The target was 7,8-dihydroneopterin aldolase.

Target sequence: MNDKIFLEGMRFYGYHGVLEAENEIGQIFLVDIYLTLDLKDAGESDSVFETVNYADVYEDVKEIMEGTPVNLLEHLAEHIAKRINSHYNRVMETRVRITKENPPIPGHYKGVGIEITRVNQS

Starting nanobody, numbered sequentially along the chain: QVQLVESGGGLVQAGGSLRLSCAASGRTISRYNMGWFRQAPGKERESVAAILHDGGLTHYADSVKGRFTISRDNSKNTVYLQMNSLKPEDTAVYYCAASRDGGVTRPEYIHYWGQGTQVTVSS

Predicted structure:
């Protein structure tokens, strides 16, 4: 199955990280989400009752990203993937990418981040 | 966790009306799509009506269109099914259902089920 719903470039201001500067000053976190599910019935019926509403997914991500600060991007991503897989039974797989665009780390890059994929086993 | 408890079922004569209620507890249903299903003896459980959490868009089975109305009151954490012009073929156990999916019209995508309430339509 290769059909996907995606939310790209969601931006959240947060205080996650292990560095004191990250916890005190904060930074922008970019989140990209890709949900694998079968979109055939929604496409054929034009029915909102046959799909996952990406506005609902956005609110789930927002709750986690704007919640209590955590140390690791991996922890945020794991929590997001678990939340989405548990809320949306028709989602087969959730891919989460989280990027720090301006981390307080010496160097010249567009950003640093992680990406995970979690199969929905329920 | 969401717990769903149906009420308002019973015996009613053909042509009559009945209003089912589904009270939710444990969590607000404000972000849940809600639906009603029914199961008659010897039949598979079927979707009757559904209502989305945002905008209140509704869906009805063809067999109940124009006779049944689904509604929700998020402030009371409750969903309703108004059943008018009842027929003997409406006799079934009626189940309240909740899902974060639009799939609230398909049993396999339901996250929470109520225990069911019996509706019997006869003379």

Every structure and outcome here was a computed prediction, and no affinity was measured.

## Step 1: Positions 31, 57 and 108

We begin with three binder mutations: Arg31 to Tyr in CDR1, Leu57 to Met in CDR2 and Glu108 to Leu in CDR3. Arg31 formed a salt bridge with target Asp60, lay against Glu59 and hydrogen-bonded to the Asp56 backbone. Leu57 grazed target Val48 and Phe49, and Glu108 grazed Asn89.

Predicted binding went down against the starting design, which remained the parent for further mutations. Met57 packed against target Val48 and Phe49, but Tyr31 and Leu108 held no steady contact. Losing a positive charge beside an acidic helix may have hurt, though the mutations' effects could not be separated.

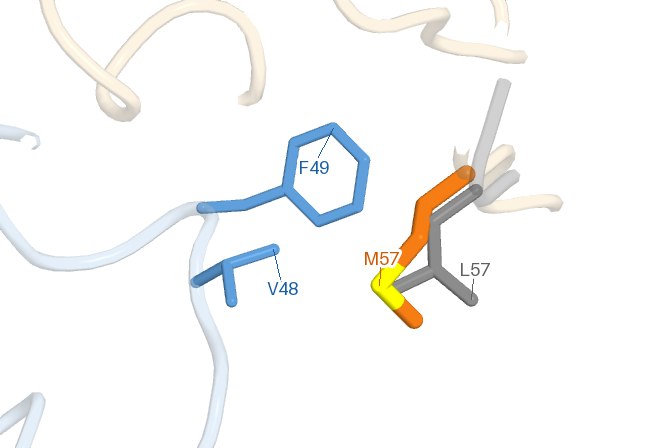
Binder Leu57 to Met beside target Val48 and Phe49, with the old side chain gray, the new one orange and target residues blue. Only one of the repeated predictions is pictured each time, with dashes for its possible hydrogen bonds; a bond that most other predictions lack is treated as absent in the text.

## Step 2: Position 110

Next came Ile110 to Val in the binder's CDR3, where the isoleucine only brushed target Asn89.

The complex was predicted to form about as readily, so the parent stayed. The Val110 backbone hydrogen-bonded to target Asn89, while binder Gly103 lost its backbone bond with Phe49. The missing methyl group apparently mattered little.

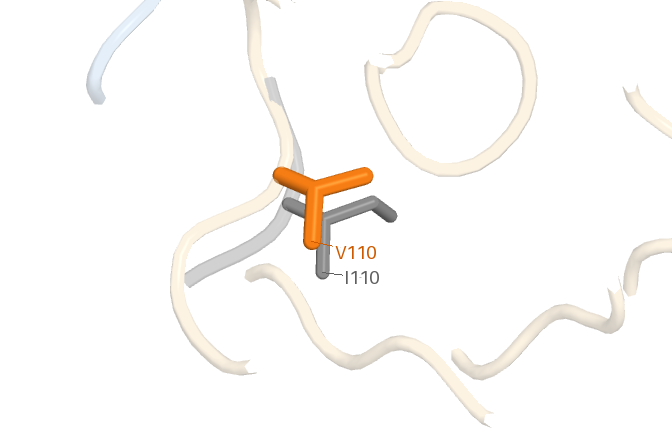
Binder Ile110 to Val, with no target residue near enough to draw.

## Step 3: Position 111

One residue along, we had His111 to Pro. The histidine lightly touched target Ser86 and Asn89.

The predicted effect on binding was favorable, and this became the parent. Pro111 itself only skimmed target Asn89. Elsewhere in the binder, Leu57 settled against target Phe49 and the Tyr109 backbone bonded to Asn89, although Gly103 lost its bond with Phe49. Proline restricts the backbone, so the benefit may have come through the shape of CDR3.

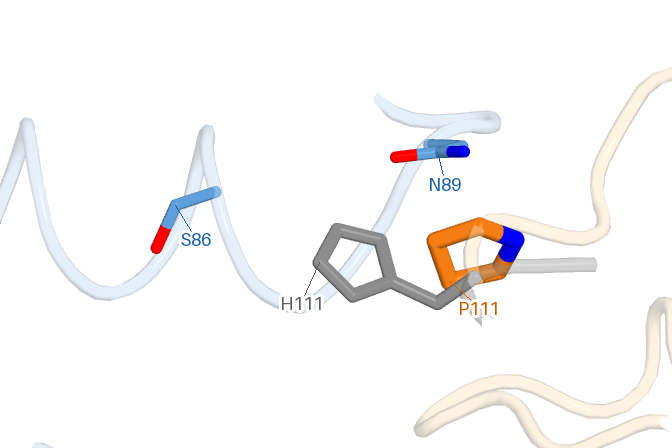
Binder His111 to Pro near target Ser86 and Asn89.

## Step 4: Position 31

Back in CDR1, the mutation was Arg31 to Phe. In this parent, the arginine paired with target Asp60 and Glu63 and hydrogen-bonded to the Asp56 backbone.

The variant was a weaker predicted binder and was dropped. Phe31 found no lasting contact, and binder Asp101 lost its hydrogen bond to the backbone of target Asn89. As with tyrosine earlier, a neutral ring seemed a poor substitute for a flexible, positive side chain facing carboxylates.

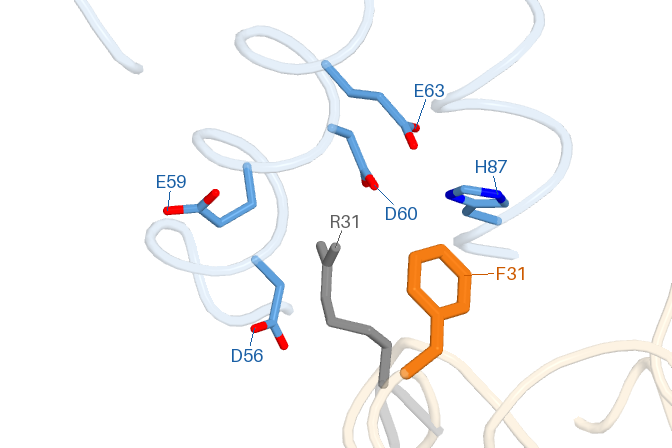
Binder Arg31 to Phe with target Asp56, Glu59, Asp60, Glu63 and His87.

## Step 5: Position 53

In CDR2, we had His53 to Tyr. The histidine rested against target Asp56 and hydrogen-bonded to it.

Modelled binding was far inferior, and the parent stood. Tyr53 made only glancing contact with target Asn53 and Asp56. Tyrosine can donate a hydrogen bond too, but its hydroxyl sits farther out, probably too far to replace the ring nitrogen.

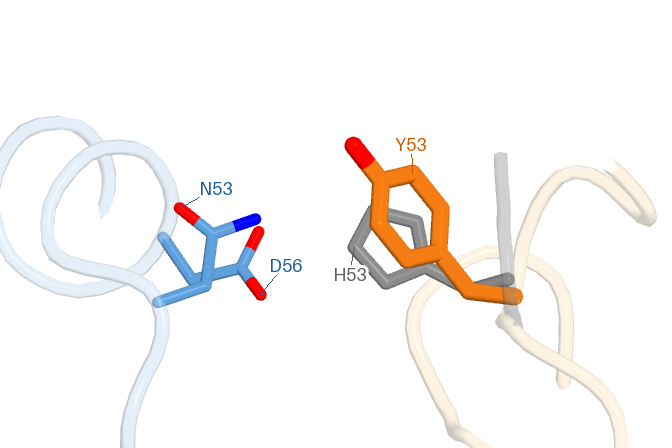
Binder His53 to Tyr beside target Asn53 and Asp56.

## Step 6: Position 102

Then came Gly102 to Asn in CDR3. The glycine shared a backbone hydrogen bond with target Thr51.

Predicted binding went up, giving a new parent that carried Asn102 and Pro111. Asn102 kept the Thr51 bond and added one to the backbone of target Val48. A small amide plausibly suited this loop's exposed backbone.

The neighbors shifted too. Binder Asp101 formed a salt bridge with target Arg90, and the Glu108 backbone bonded to Asn89. Binder Arg100 took over Arg31's bond to the target Asp56 backbone and released Tyr88, while binder Ala50 left Phe49.

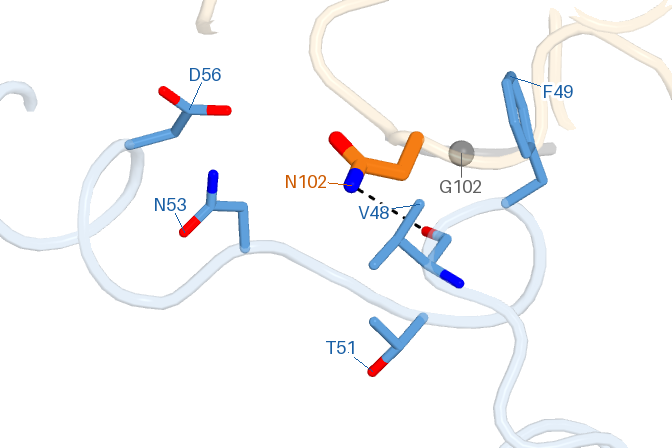
Binder Gly102 to Asn among target Val48, Phe49, Thr51, Asn53 and Asp56.

## Step 7: Positions 31, 100 and 103

This step combined Arg31 to Trp, Arg100 to Phe and Gly103 to Tyr. Binder Arg31 engaged target Glu59, Asp60 and Glu63. Arg100 paired with Asp60, hydrogen-bonded to His87 and the Asp56 backbone, and lay against His87 and Tyr88. Gly103 brushed Phe49, Thr51 and Arg90.

The complex was predicted to form far less readily, and the parent was kept. The binder could not be placed with confidence, so there were no new contacts to interpret. Lost charge pairing and added bulk were both possible causes.

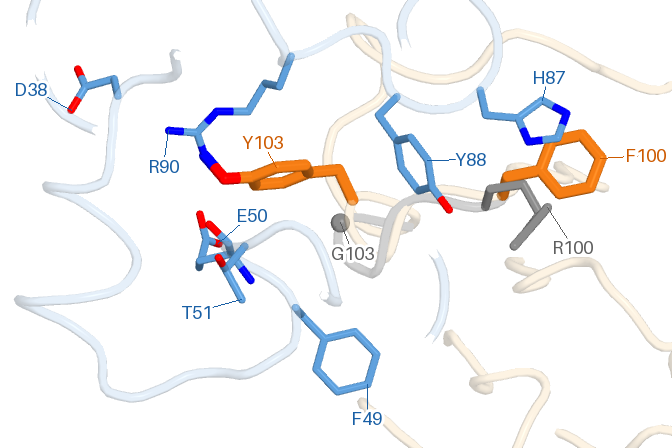
Binder Gly103 to Tyr and Arg100 to Phe, with target Asp38, Phe49, Glu50, Thr51, His87, Tyr88 and Arg90.

## Step 8: Positions 54, 105 and 106

Here the binder took Asp54 to Asn in CDR2, plus Thr105 to Tyr and Arg106 to Lys in CDR3. Asp54 grazed target Asn53, Thr105 grazed Phe49, and Arg106 formed salt bridges with Asp41 and Glu50.

The predicted effect was unfavorable, and none was retained. Asn54 stayed marginal, Tyr105 packed against target Phe49 and bonded to Glu50, and binder Gly103 regained its Phe49 bond. Lys106, however, reached only Glu50. Arginine's broad guanidinium may have spanned the acids better, but that mutation was never isolated.

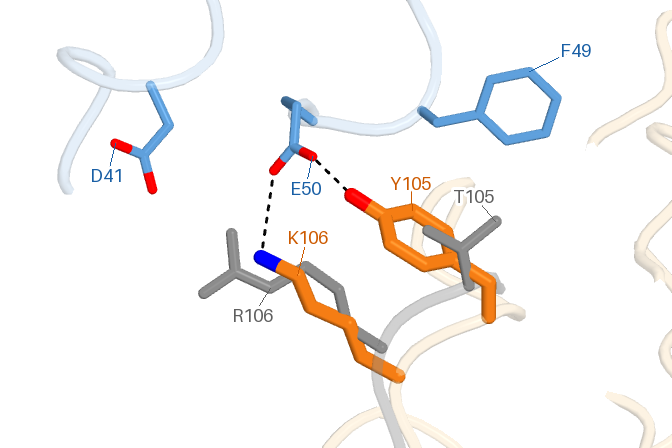
Binder Arg106 to Lys and Thr105 to Tyr near target Asp41, Phe49 and Glu50.

## Step 9: Position 110

Ile110 to Val returned, now in a parent whose isoleucine had no steady target contact.

The variant was a roughly equivalent predicted binder and was set aside. Val110 also stayed clear of the target, suggesting again that either branched side chain would do.

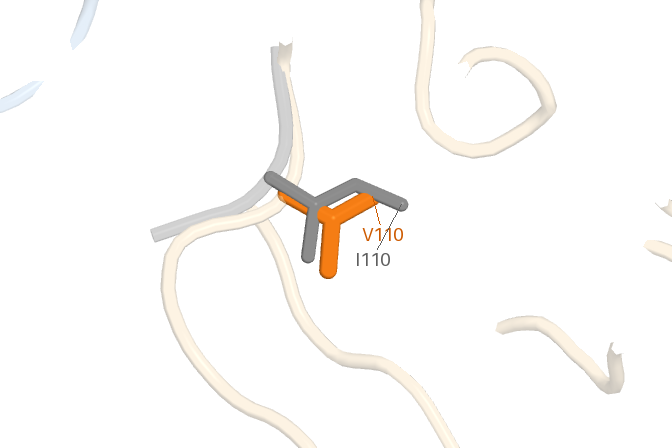
Binder Ile110 to Val, with the target too distant to be drawn.

## Step 10: Position 101

Next was Asp101 to Gly in CDR3. The aspartate formed a salt bridge with target Arg90.

Predicted binding was far inferior, so Asp101 stayed. Gly101 merely skimmed target His87 and Tyr88. Binder Val104 and Thr105 packed against target Phe49, but binder Glu108 lost its Asn89 bond, and binder Arg106 sat close to the like-charged target Arg90. The aspartate had probably offset that positive charge, and glycine may also have loosened the loop.

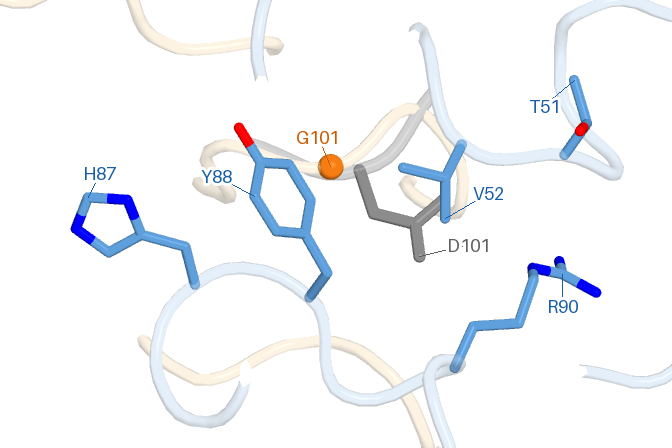
Binder Asp101 to Gly with target Thr51, Val52, His87, Tyr88 and Arg90.

## Step 11: Position 28

In CDR1, we had Thr28 to Gly. The threonine made no sustained contact with the target.

Predicted binding was essentially flat, and the parent was unchanged. Gly28 made no sustained contact either, so the side chain appeared dispensable.

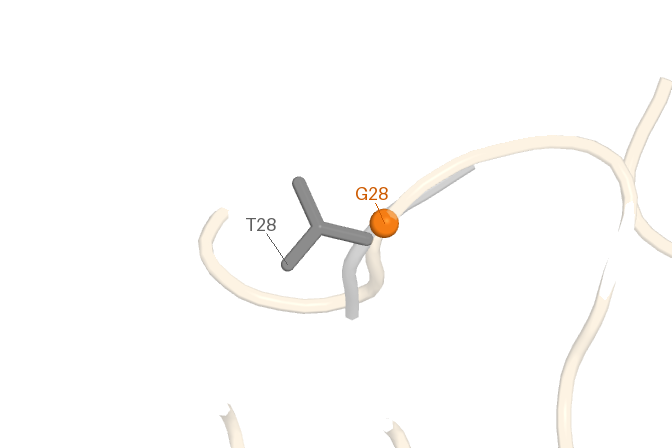
Binder Thr28 to Gly, with no target residue within drawing range.

## Step 12: Positions 58, 100 and 102

This step joined Thr58 to Tyr in CDR2 with Arg100 to Tyr and Asn102 to Asp. Binder Thr58 brushed target Phe49, Arg100 engaged Asp56, Asp60, His87 and Tyr88, and Asn102 bonded to the backbone at Val48 and Thr51.

The complex was expected to form much less readily, and the variant was dropped. No reliable binding arrangement emerged. Removing a positive charge and adding a negative one near an acidic surface might explain it, though no single mutation could be blamed.

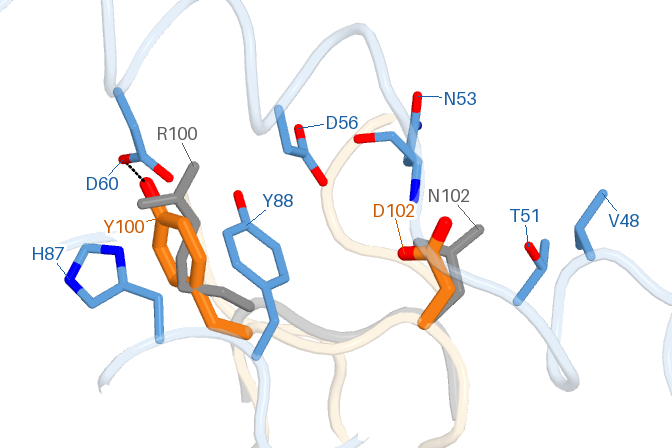
Binder Asn102 to Asp and Arg100 to Tyr, with target Val48, Thr51, Asn53, Asp56, Asp60, His87 and Tyr88.

## Step 13: Position 102

Then came Asn102 to Tyr on its own. The asparagine hydrogen-bonded to the target backbone at Val48 and Thr51.

The predicted effect was strongly unfavorable, and Asn102 was kept. Tyr102 packed against target Val48, Phe49, Thr51 and Asn53 and bonded to Asn53, while binder Ala50 and Val104 met Phe49. Yet the bonds to the target backbone were gone, as was binder Glu108's bond to Asn89. Extra packing apparently could not replace a precise polar fit.

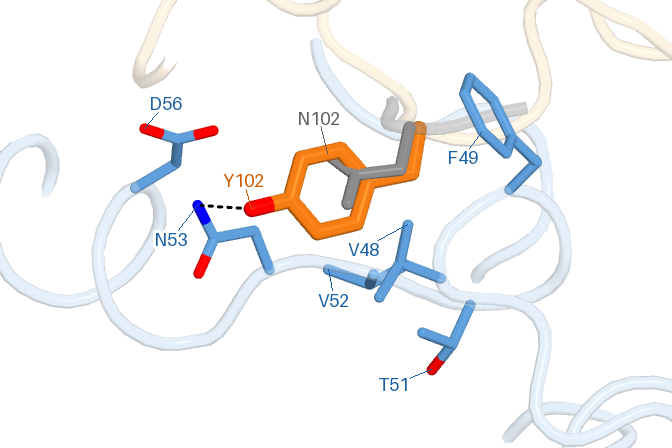
Binder Asn102 to Tyr among target Val48, Phe49, Thr51, Val52, Asn53 and Asp56.

## Step 14: Position 109

Farther along CDR3, we had Tyr109 to Ser. The tyrosine lay against target Arg90.

This variant was a weaker predicted binder and was not kept. Ser109 still touched target Arg90 and even hydrogen-bonded to it, but binder Arg106 now sat near that same positive charge. A broad, electron-rich ring may have been the better partner for the target's arginine.

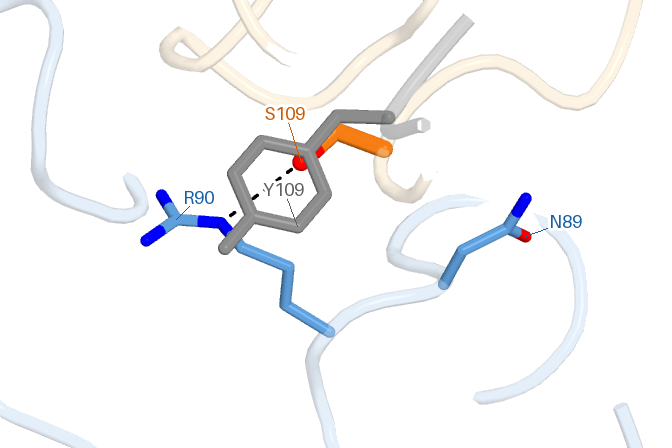
Binder Tyr109 to Ser beside target Asn89 and Arg90.

## Step 15: Position 108

Next door, the mutation was Glu108 to Phe. The glutamate bonded to target Asn89 through its own backbone.

Computed binding was inferior, and the parent stood. Phe108 kept that bond, so the contacts did not explain the decline. Leucine, the other hydrophobic replacement here, had also been part of a weaker predicted binder.

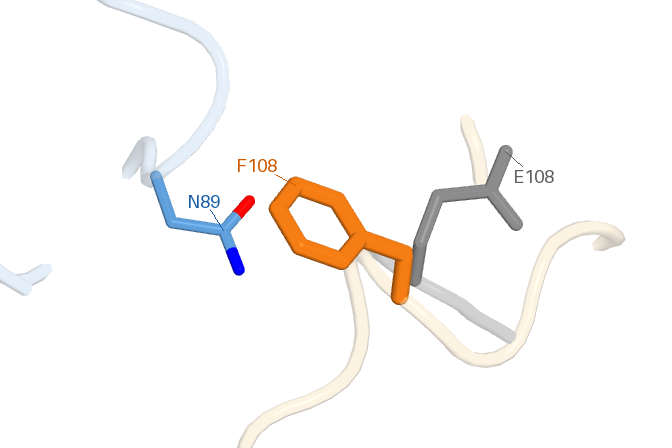
Binder Glu108 to Phe beside target Asn89.

## Step 16: Position 109

We then had Tyr109 to His, again replacing the ring that rested against target Arg90.

Predicted binding went sharply down, so Tyr109 stayed. His109 still packed against target Arg90. Binder Arg100 gained a bond to target Tyr88, while binder Glu108 lost its bond to Asn89. Like serine, histidine may have lacked a broad enough face, though that would not explain why it fared worse than serine.

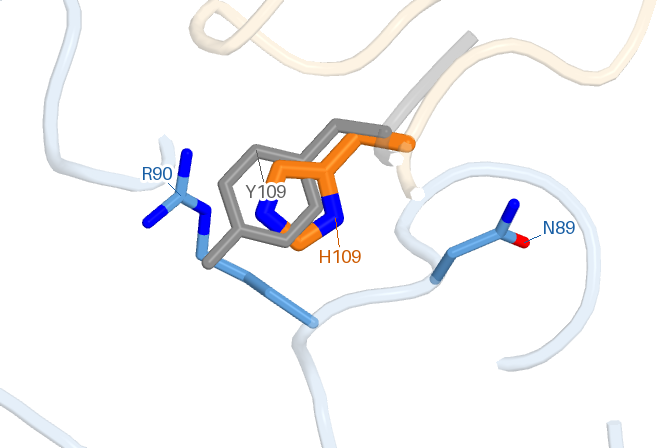
Binder Tyr109 to His beside target Asn89 and Arg90.

## Step 17: Positions 28, 34 and 111

This step combined Thr28 to Gly and Met34 to Thr in CDR1 with Pro111 to Asn in CDR3. None of these binder residues had a steady target contact in the parent.

The complex was predicted to form more readily, and all three mutations were kept. Asn111 hydrogen-bonded to the backbone of target His87, while Gly28 and Thr34 stayed off the interface. Binder Arg100 packed against target Asp56 and Asp101 against Tyr88, although binder Arg27 approached the like-charged Arg83. The new amide bond was a plausible contributor, and Gly28 alone had changed little, but neither Thr34 nor Asn111 was tested separately.

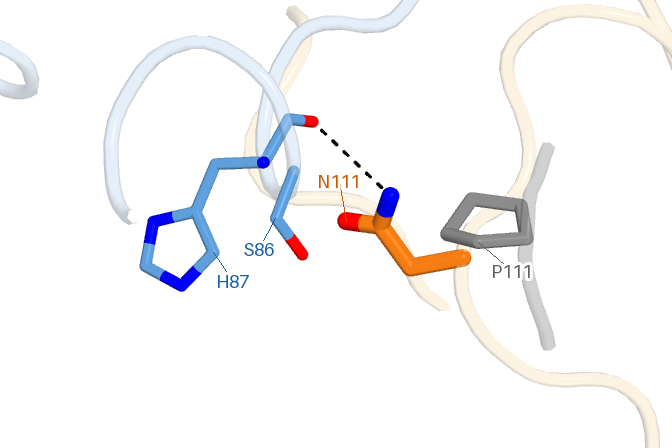
Binder Pro111 to Asn near target Ser86 and His87.

## What the predictions favored

That variant was the best overall, carrying Gly28, Thr34, Asn102 and Asn111. Its modelled interface was confident, and its predicted binding was far better than at the start.

Final sequence: QVQLVESGGGLVQAGGSLRLSCAASGRGISRYNTGWFRQAPGKERESVAAILHDGGLTHYADSVKGRFTISRDNSKNTVYLQMNSLKPEDTAVYYCAASRDNGVTRPEYINYWGQGTQVTVSS

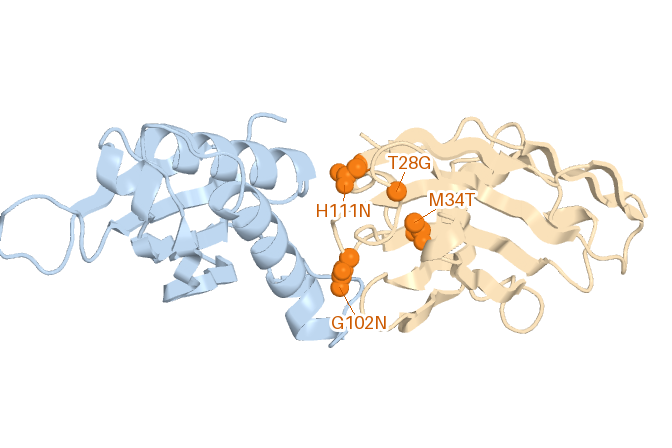
The whole final complex, with the target pale blue, the binder pale orange and side chains that differ from the start as orange spheres.

So what did this target want? The predictions favored complementary charges: binder Arg100 against target Asp60, Arg106 against Asp41 and Glu50, and Asp101 against Arg90. Of these, only Asp101 was tested alone. Arginine also beat aromatic rings at binder position 31, although in the final model Arg31 had no steady contact and binder Arg27 paired with target Glu63.

They also favored compact hydrogen-bond donors: binder His53 at target Asp56, Asn102 at the Val48 backbone and, less certainly, Asn111 at the His87 backbone. Binder Tyr109 was preferred against target Arg90, and Glu108 was best left alone. Binder Leu52 and His59, never varied, covered target Phe49, while positions 28 and 110 tolerated trimming.

The things to avoid were shrinking Tyr109, removing charges that had partners, and putting large aromatic rings in place of well-fitted polar side chains, even where the ring touched more of the target.